# A helical minibinder against an addiction module antidote protein

The binder covers a surface of helices and loops where aromatic and aliphatic side chains lie beside a series of glutamates. This surface belongs to an addiction module antidote protein from Pseudomonadota. All structures and statements about binding here come from computation, not experiment.

Target sequence: MSYLPTEQDLTTQKFDVVEFLQTEEEMQFYLAEMLEEGTPDEIIQALNDIARARGIAQLAKDTGLGRESLYKTLSQGSKPRFETILSIIRALGMQLSTVPKQEVRIA

Starting binder, 71 residues: PLSEDEEARALYGRIIRYLQKLIRFLEELIAEAGEDEREALARSKRQLEEGIAEARRTLEEHLRRLARRRQ

A model of the two together, with the target as the first chain:
């Protein structure tokens, strides 16, 4: 349903990735893609896109953050605290972990 | 640090890669789908393909706006 365009949407809509963030799995895939090699600004943009898709009110409830705080924290160019980012990641049912990059072994 | 052009290209590249991963996931679902479900899934896949084309056009327009700002 959410992936079906109207007749007039096929040719004129400006691209918005939110149209493709309709399930938790899609949100998780999107965030994982940005976390893999994205810059901090790209990661913040991804969180903003997810907040728009999920609903700011719902994300605020899930994280325990205020709605206005979320709007500002996720705006372009912001410098959110790490604990805010972690709260959103956990609210999405994810956790942070690390993997080593390609290793160069030196004897 | 990256220029504004490089940042825009990198961001849209990551978004397009995400959309391509969704297409691959849909292709697996289509392979396992019954006849009734296959058409709706194929339509969703086409929407993603059009989304990629739109993302490329949006990036091109954004880059043109940045070029006009410089001169």
């Amino acid at each position: 349903m959410s992936y079906l365009p109207t007749e007039q949407d096929l040719t004129t809509q400006k691209f918005d990735v939110v149209e493709f963030l309709q399930t938790e799995e899609e949100m998780q895939f999107y965030l994982a893609e940005m976390l893999e090699e994205g810059t901090p600004d790209e990661i913040i943009q991804a969180l903003n896109d997810i907040a728009r898709a999920r609903g700011i009110a719902q994300l605020a409830k899930d994280t325990g953050l205020g709605r206005e705080s979320l709007y500002k924290t996720l705006s372009q160019g912001s410098k959110p605290r790490f604990e805010t980012i972690l709260s959103i990641i956990r609210a999405l049912g994810m956790q942070l972990s690390t993997v080593p990059k390609q290793e160069v072994r030196i004897a | 640090p990256l220029s504004e052009d490089e940042e825009a290209r990198a961001l849209y590249g990551r978004i397009i890669r995400y959309l391509q991963k969704l297409i691959r996931f849909l292709e697996e679902l289509i392979a396992e789908a019954g006849e009734d479900e296959r058409e709706a899934l194929a339509r969703s896949k086409r929407q993603l393909e059009e989304g990629i084309a739109e993302a490329r056009r949006t990036l091109e327009e954004h880059l043109r706006r940045l070029a006009r700002r410089r001169q």

In the starting complex, the binder's first helix sets I15, Y18 and L19 against a hydrophobic patch that includes target F15, V17, F20 and Y30. Binder R14 pairs with target E42, and binder R17 and K21 with target E33. The second helix adds L48, E54 and A55. Each step is compared with the parent sequence, meaning the best design up to that point.

## 1. A to W at position 55

Changing A to W at position 55 gives a variant predicted to bind more weakly. The alanine, in the second helix, rests against target F15, whereas the tryptophan variant cannot be placed reliably. There is probably too little room for an indole ring, and A55 stays.

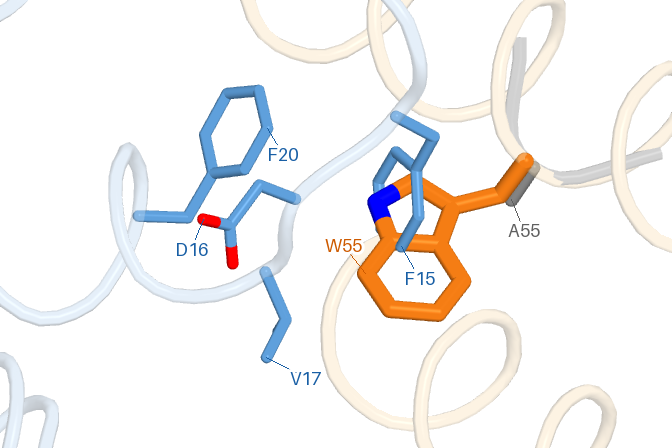
A to W at position 55, laid onto the parent's pose, with the old side chain gray, the new one orange, and target F15, V17 and F20 blue. Dashes in these pictures mark polar contacts in a single prediction; the discussion ignores those that don't recur across predictions.

## 2. Q to A at position 47

With Q to A at position 47, predicted binding is about the same. Either side chain only grazes target F20 from the second helix, so the amide seems to contribute little. The parent sequence is retained.

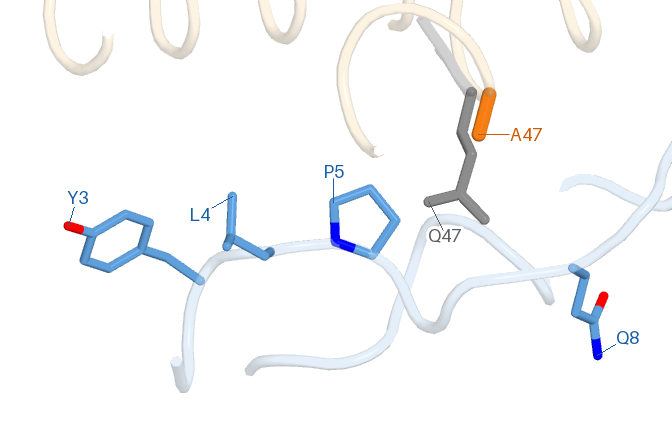
Q to A at position 47, with target Y3, L4, P5 and Q8.

## 3. E to Q at position 7

After E to Q at position 7, the design is predicted to bind more tightly. This first-helix residue hardly reaches target E42 in either form, but removing a negative charge may ease repulsion between them. Binder T58 also gains a hydrogen bond to the backbone of target F15. Q7 enters the parent sequence.

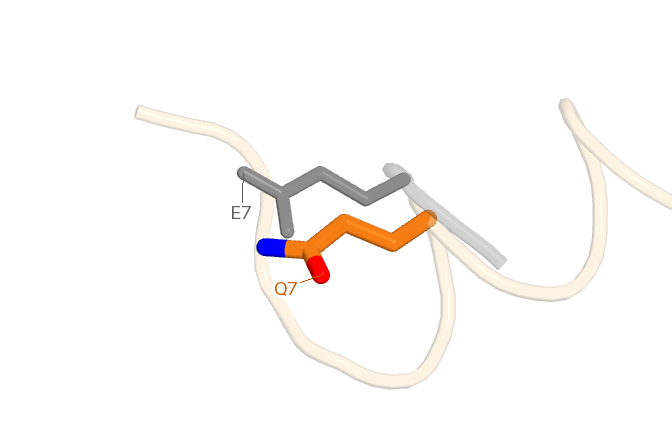
E to Q at position 7, with no target residue near enough to draw.

## 4. I to L at position 15

The mutation I to L at position 15 makes predicted binding much weaker. Isoleucine nestles among target F15, V17 and Y30, while leucine yields no dependable model of the complex. The two are isomers, which suggests that the fit depends on where the side chain branches. I15 stays.

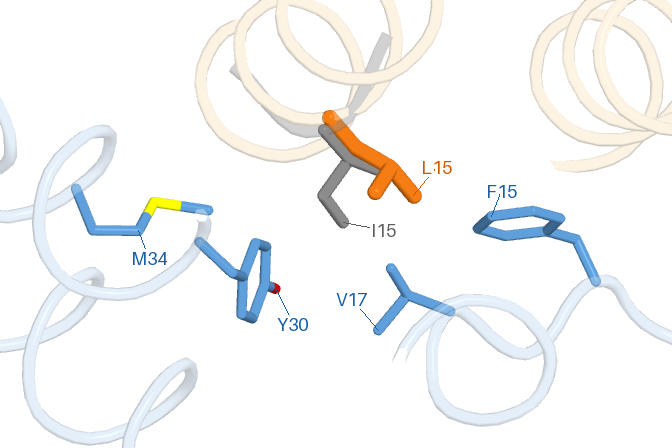
I to L at position 15, laid onto the parent's pose, with target F15, V17, Y30 and M34.

## 5. L to M at position 48, E to D at position 54

Together, L to M at position 48 and E to D at position 54 leave predicted binding essentially unchanged. Both second-helix positions keep their target partners, F20 and F15 respectively, as befits conservative replacements, although binder R17 loses its packing against target E33. Neither mutation is kept.

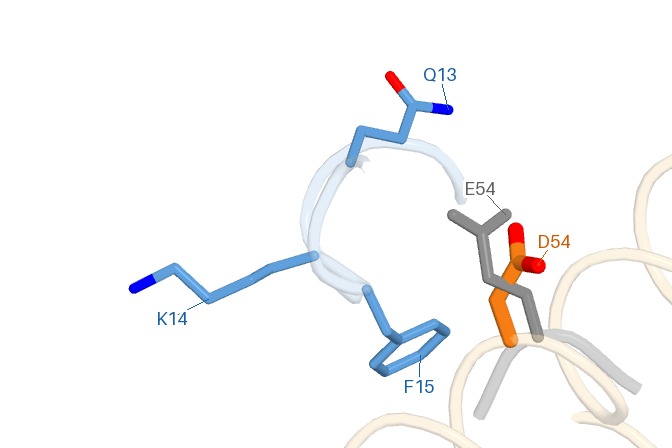
E to D at position 54, with target Q13, K14 and F15.

## 6. L to Y at position 11, L to W at position 48

A variant combining L to Y at position 11 with L to W at position 48 is predicted to bind more weakly. In the parent, L11 touches target M34, E42 and Q45, and binder L48 meets target F20. The variant's placement is uncertain, and although crowding is plausible, neither ring can be singled out. Both leucines remain.

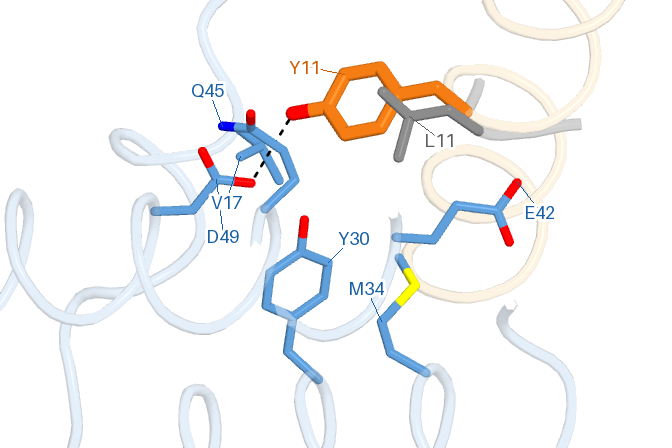
L to Y at position 11, with target Y30, M34, E42 and Q45.

## 7. R to F at position 14

Much weaker binding is predicted for R to F at position 14. Arginine lies along target M34, E37 and G38, hydrogen-bonds to the E37 backbone and forms a salt bridge with E42. Phenylalanine can supply neither polar interaction, which may explain why no convincing complex emerges. R14 stays.

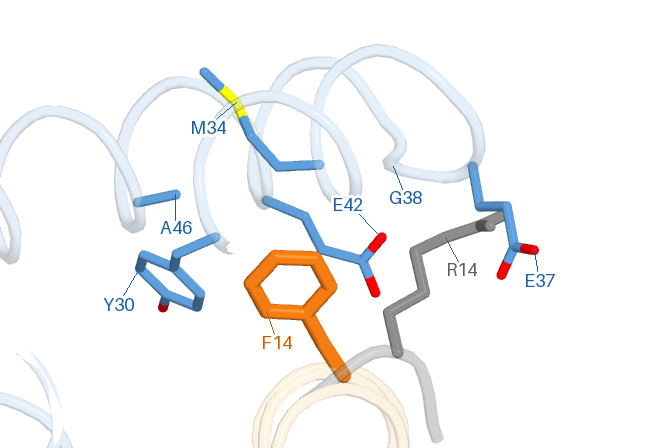
R to F at position 14, with target M34, E37, G38 and E42.

## 8. R to G at position 14, E to K at position 54

With R to G at position 14 and E to K at position 54, the design is predicted to bind far more weakly. Its position on the target is unresolved. Glycine cannot replace the salt bridge to target E42, and lysine reverses a charge beside target F15, so either could contribute. The pair is dropped.

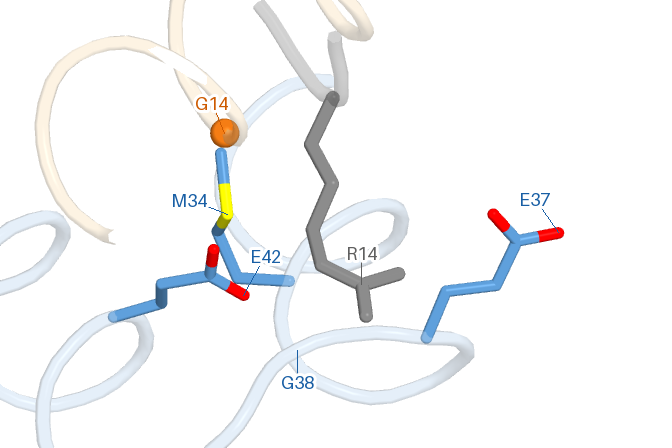
R to G at position 14 in the double mutant, with target M34, E37, G38 and E42.

## 9. L to K at position 19

Changing L to K at position 19 weakens predicted binding. Leucine contacts the rings of target F15 and F20, and the lysine variant has no well-defined binding mode. Partly burying a charge in this nonpolar setting is probably costly. L19 stays.

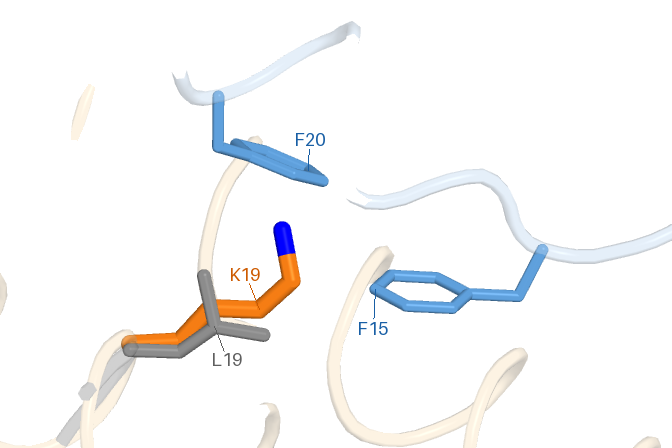
L to K at position 19, laid onto the parent's pose, with target F15 and F20.

## 10. R to G at position 14

Carrying only R to G at position 14, the design is predicted to bind much more weakly, again without a trustworthy placement. Losing the arginine is thus enough for a setback like that of step 8. Its contacts with target E37 and E42 likely matter, and glycine may also loosen the helix. The parent sequence stands.

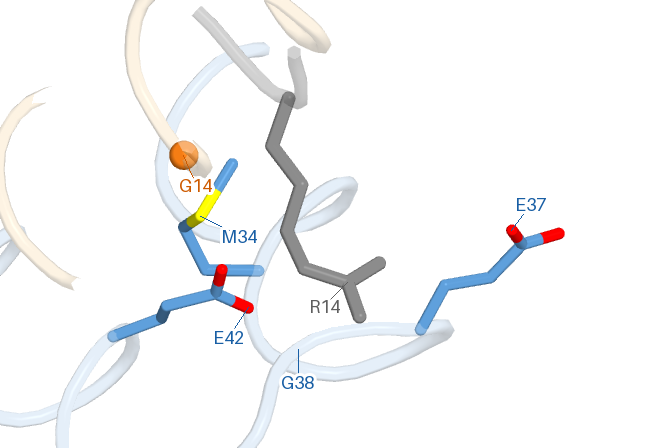
R to G at position 14 alone, with target M34, E37, G38 and E42.

## 11. L to K at position 11

For L to K at position 11, the prediction is far weaker binding. Lysine might seem a natural partner for target E42, yet no reliable complex results. Leucine's nonpolar contact with target M34 and its neighbours appears more valuable than an added charge, and lysine is rejected.

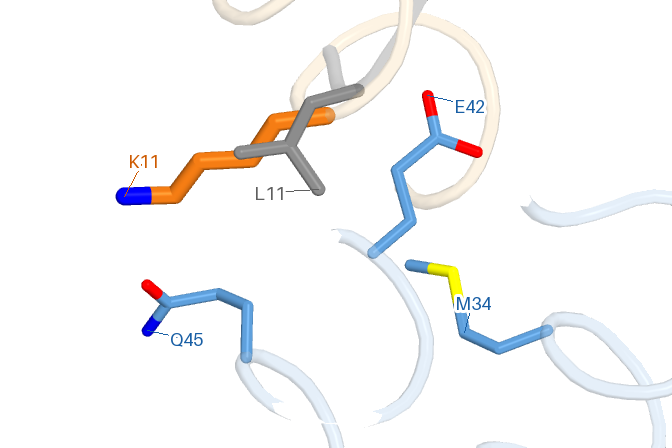
L to K at position 11, laid onto the parent's pose, with target M34, E42 and Q45.

## 12. L to N at position 11

The variant with L to N at position 11 is predicted to bind more weakly. Its contacts cannot be assigned with confidence, but a small polar amide presumably covers target M34 less well than leucine does. The parent sequence is unchanged.

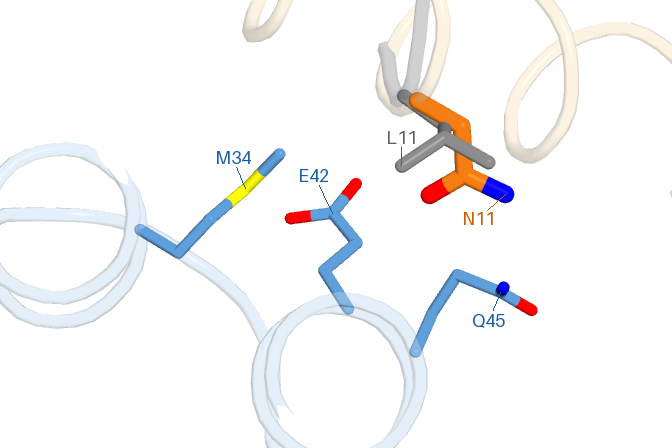
L to N at position 11, laid onto the parent's pose, with target M34, E42 and Q45.

## 13. Y to F at position 18, F to S at position 25

Combining Y to F at position 18 with F to S at position 25 gives a design predicted to bind more tightly. Binder F18 gives up tyrosine's hydrogen bonds to the backbone of target F20 and E26, but remains against target V17, L21, F29 and Y30 and adds packing with E26 and E33.

Further along the first helix, S25 brushes target F29, whereas F25 had no lasting partner. Binder I15 loses contact with target Y30. The hydrophobic patch may prefer a ring without a hydroxyl, but the effects of the two mutations cannot be separated. Both join the parent sequence.

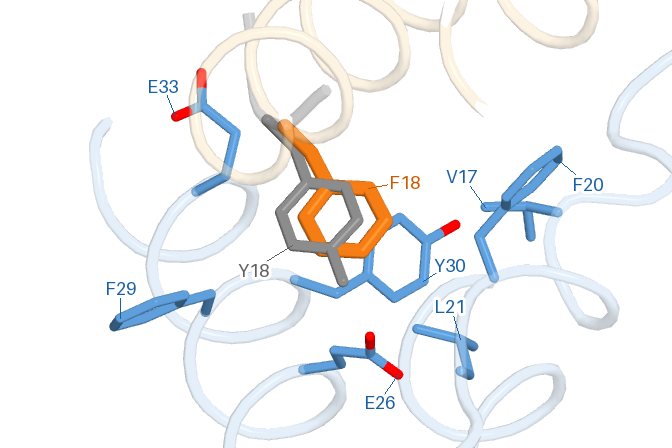
Y to F at position 18, with target V17, L21, E26, F29 and Y30.

## 14. L to K at position 11, A to G at position 55

Pairing L to K at position 11 with A to G at position 55 sharply weakens predicted binding. Lysine loses leucine's contact with target M34 and finds no stable substitute. Glycine scarcely reaches target F15, a ring that loses binder L19 while gaining binder Y12. Poorer nonpolar coverage at both sites is a plausible cause, and neither mutation is kept.

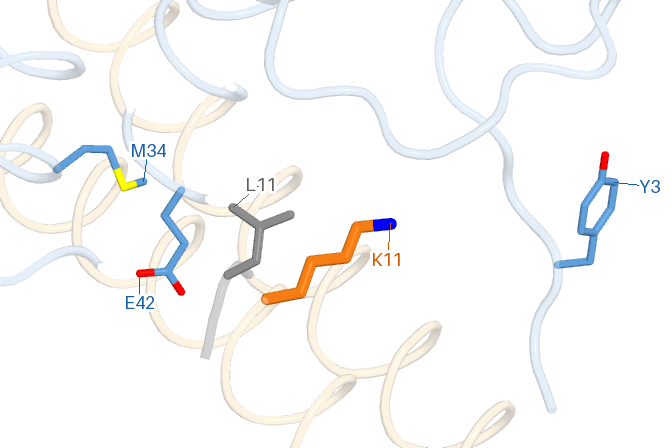
L to K at position 11, with target Y3, M34 and E42.

## 15. I to K at position 15, E to Y at position 54

With I to K at position 15 and E to Y at position 54, the design is predicted to bind more weakly. Lysine keeps target F15, adds V17 and forms a salt bridge with D49. Where glutamate touched target Q13 and F15, tyrosine meets L10, K14 and F15 and hydrogen-bonds to the target backbone. However, the binder shifts, so the new contacts may come at the expense of overall fit. The parent sequence stands.

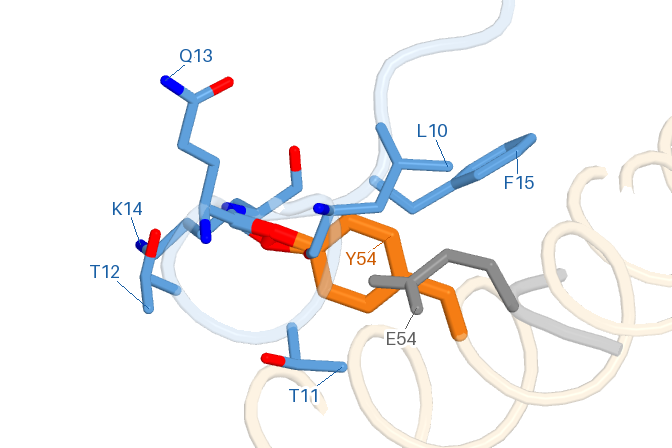
E to Y at position 54, with target L10, Q13, K14 and F15.

## 16. L to V at position 11

Weaker binding is predicted for L to V at position 11. The position trades target M34 for Y3 and E42, while binder T58 picks up target P5. Valine is shorter and less suited to a helix, and either property could outweigh the new contacts. It is not adopted.

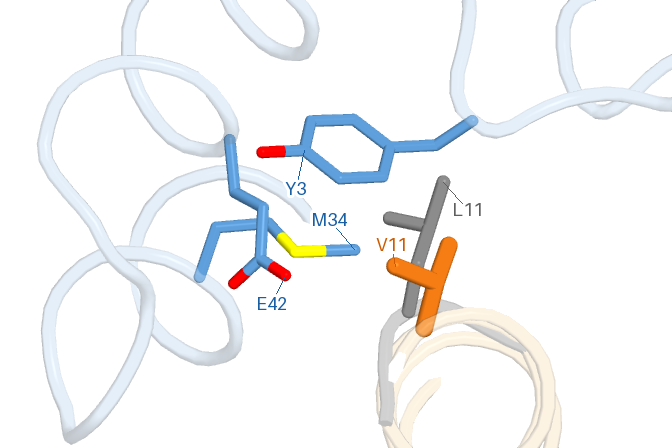
L to V at position 11, with target Y3, M34 and E42.

## 17. T to I at position 58

After T to I at position 58, the design is predicted to bind more weakly. Threonine, in the second helix, only skims target F15, while isoleucine settles against both P5 and F15. Binder L22 gains target F29, and binder R14 loses its packing with target E37. These contacts do not readily explain the result. T58 stays.

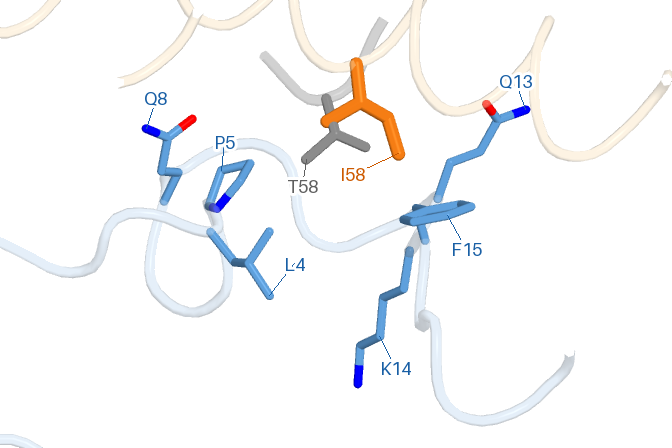
T to I at position 58, with target P5, K14 and F15.

## 18. L to Y at position 11

With L to Y at position 11 as its only mutation, the design is predicted to bind far more tightly. Leucine touched just target M34, whereas tyrosine spans Y3, L4, M34 and E42. Binder Q7 and A8 now lie against target Y3, and binder E4 hydrogen-bonds to target S2, although binder R14 loses its packing with target E37.

The ring appears to draw the target's N-terminal segment into the interface while still covering M34, and Y11 joins the parent sequence. The contrast with step 6 could reflect either the accompanying W48 there or the different parent.

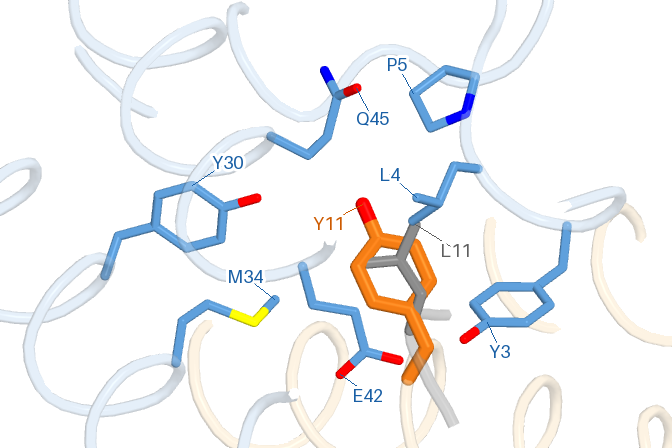
L to Y at position 11, with target Y3, L4, M34 and E42.

## 19. Q to W at position 7

Changing Q to W at position 7 gives a variant predicted to bind much more weakly. Glutamine touches and hydrogen-bonds to target Y3, but tryptophan lies against target E42 and Q45 instead. Binder E4, A8 and Y11 lose their hold on target S2 and Y3. New contacts from binder Y11 to target Q45 and D49, and from binder R14 to target E37, apparently fail to compensate. Q7 stays.

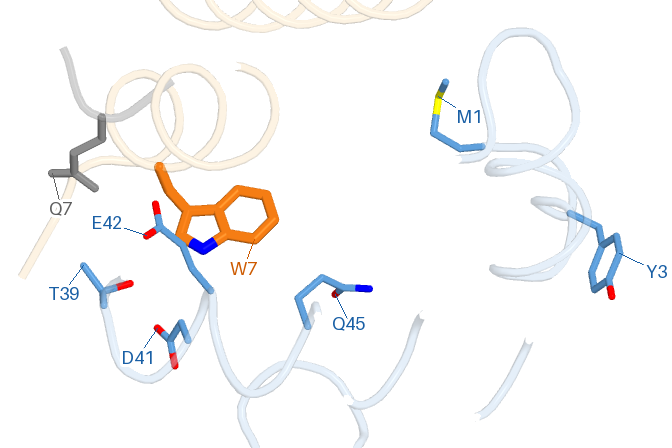
Q to W at position 7, with target Y3, E42 and Q45.

## The resulting design and its interface

The best design is that of step 18, which is predicted to bind far more tightly than the start. It carries E to Q at position 7, L to Y at position 11, Y to F at position 18 and F to S at position 25.

Final sequence: PLSEDEQARAYYGRIIRFLQKLIRSLEELIAEAGEDEREALARSKRQLEEGIAEARRTLEEHLRRLARRRQ

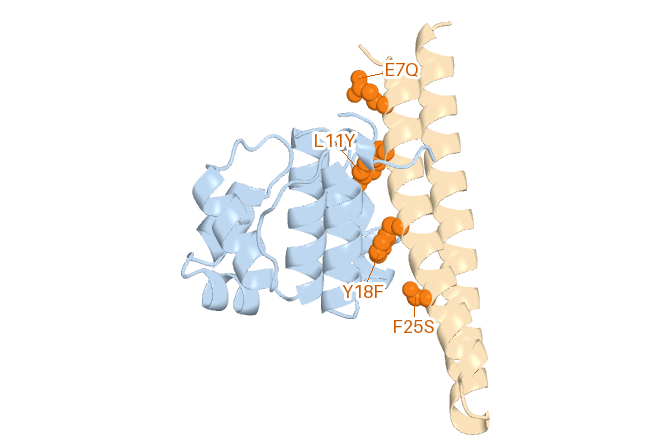
The final complex, with the target pale blue, the binder pale orange, and side chains that differ from the start as orange spheres.

The predictions favor a first helix with a closely fitted hydrophobic face. Tyrosine at position 11 links target M34 to Y3 and L4, isoleucine at 15 meets target F15 and M34, and leucine at 19 covers target F20. Phenylalanine at 18, tested only alongside serine at 25, sits among target V17, L21, F29 and Y30.

Around this face, the models favor arginine at 14 for target E42 and neutral glutamine at 7 for target Y3. Binder R17 and K21 pair with target E33, though neither is varied. On the second helix, a small alanine at 55 suits target F15, while positions 47, 48 and 54 tolerate modest changes.

The predictions argue against lysine on the hydrophobic face, short side chains at 11, leucine at 15, isoleucine at 58, tryptophan at 7 or 55, and loss of the arginine at 14.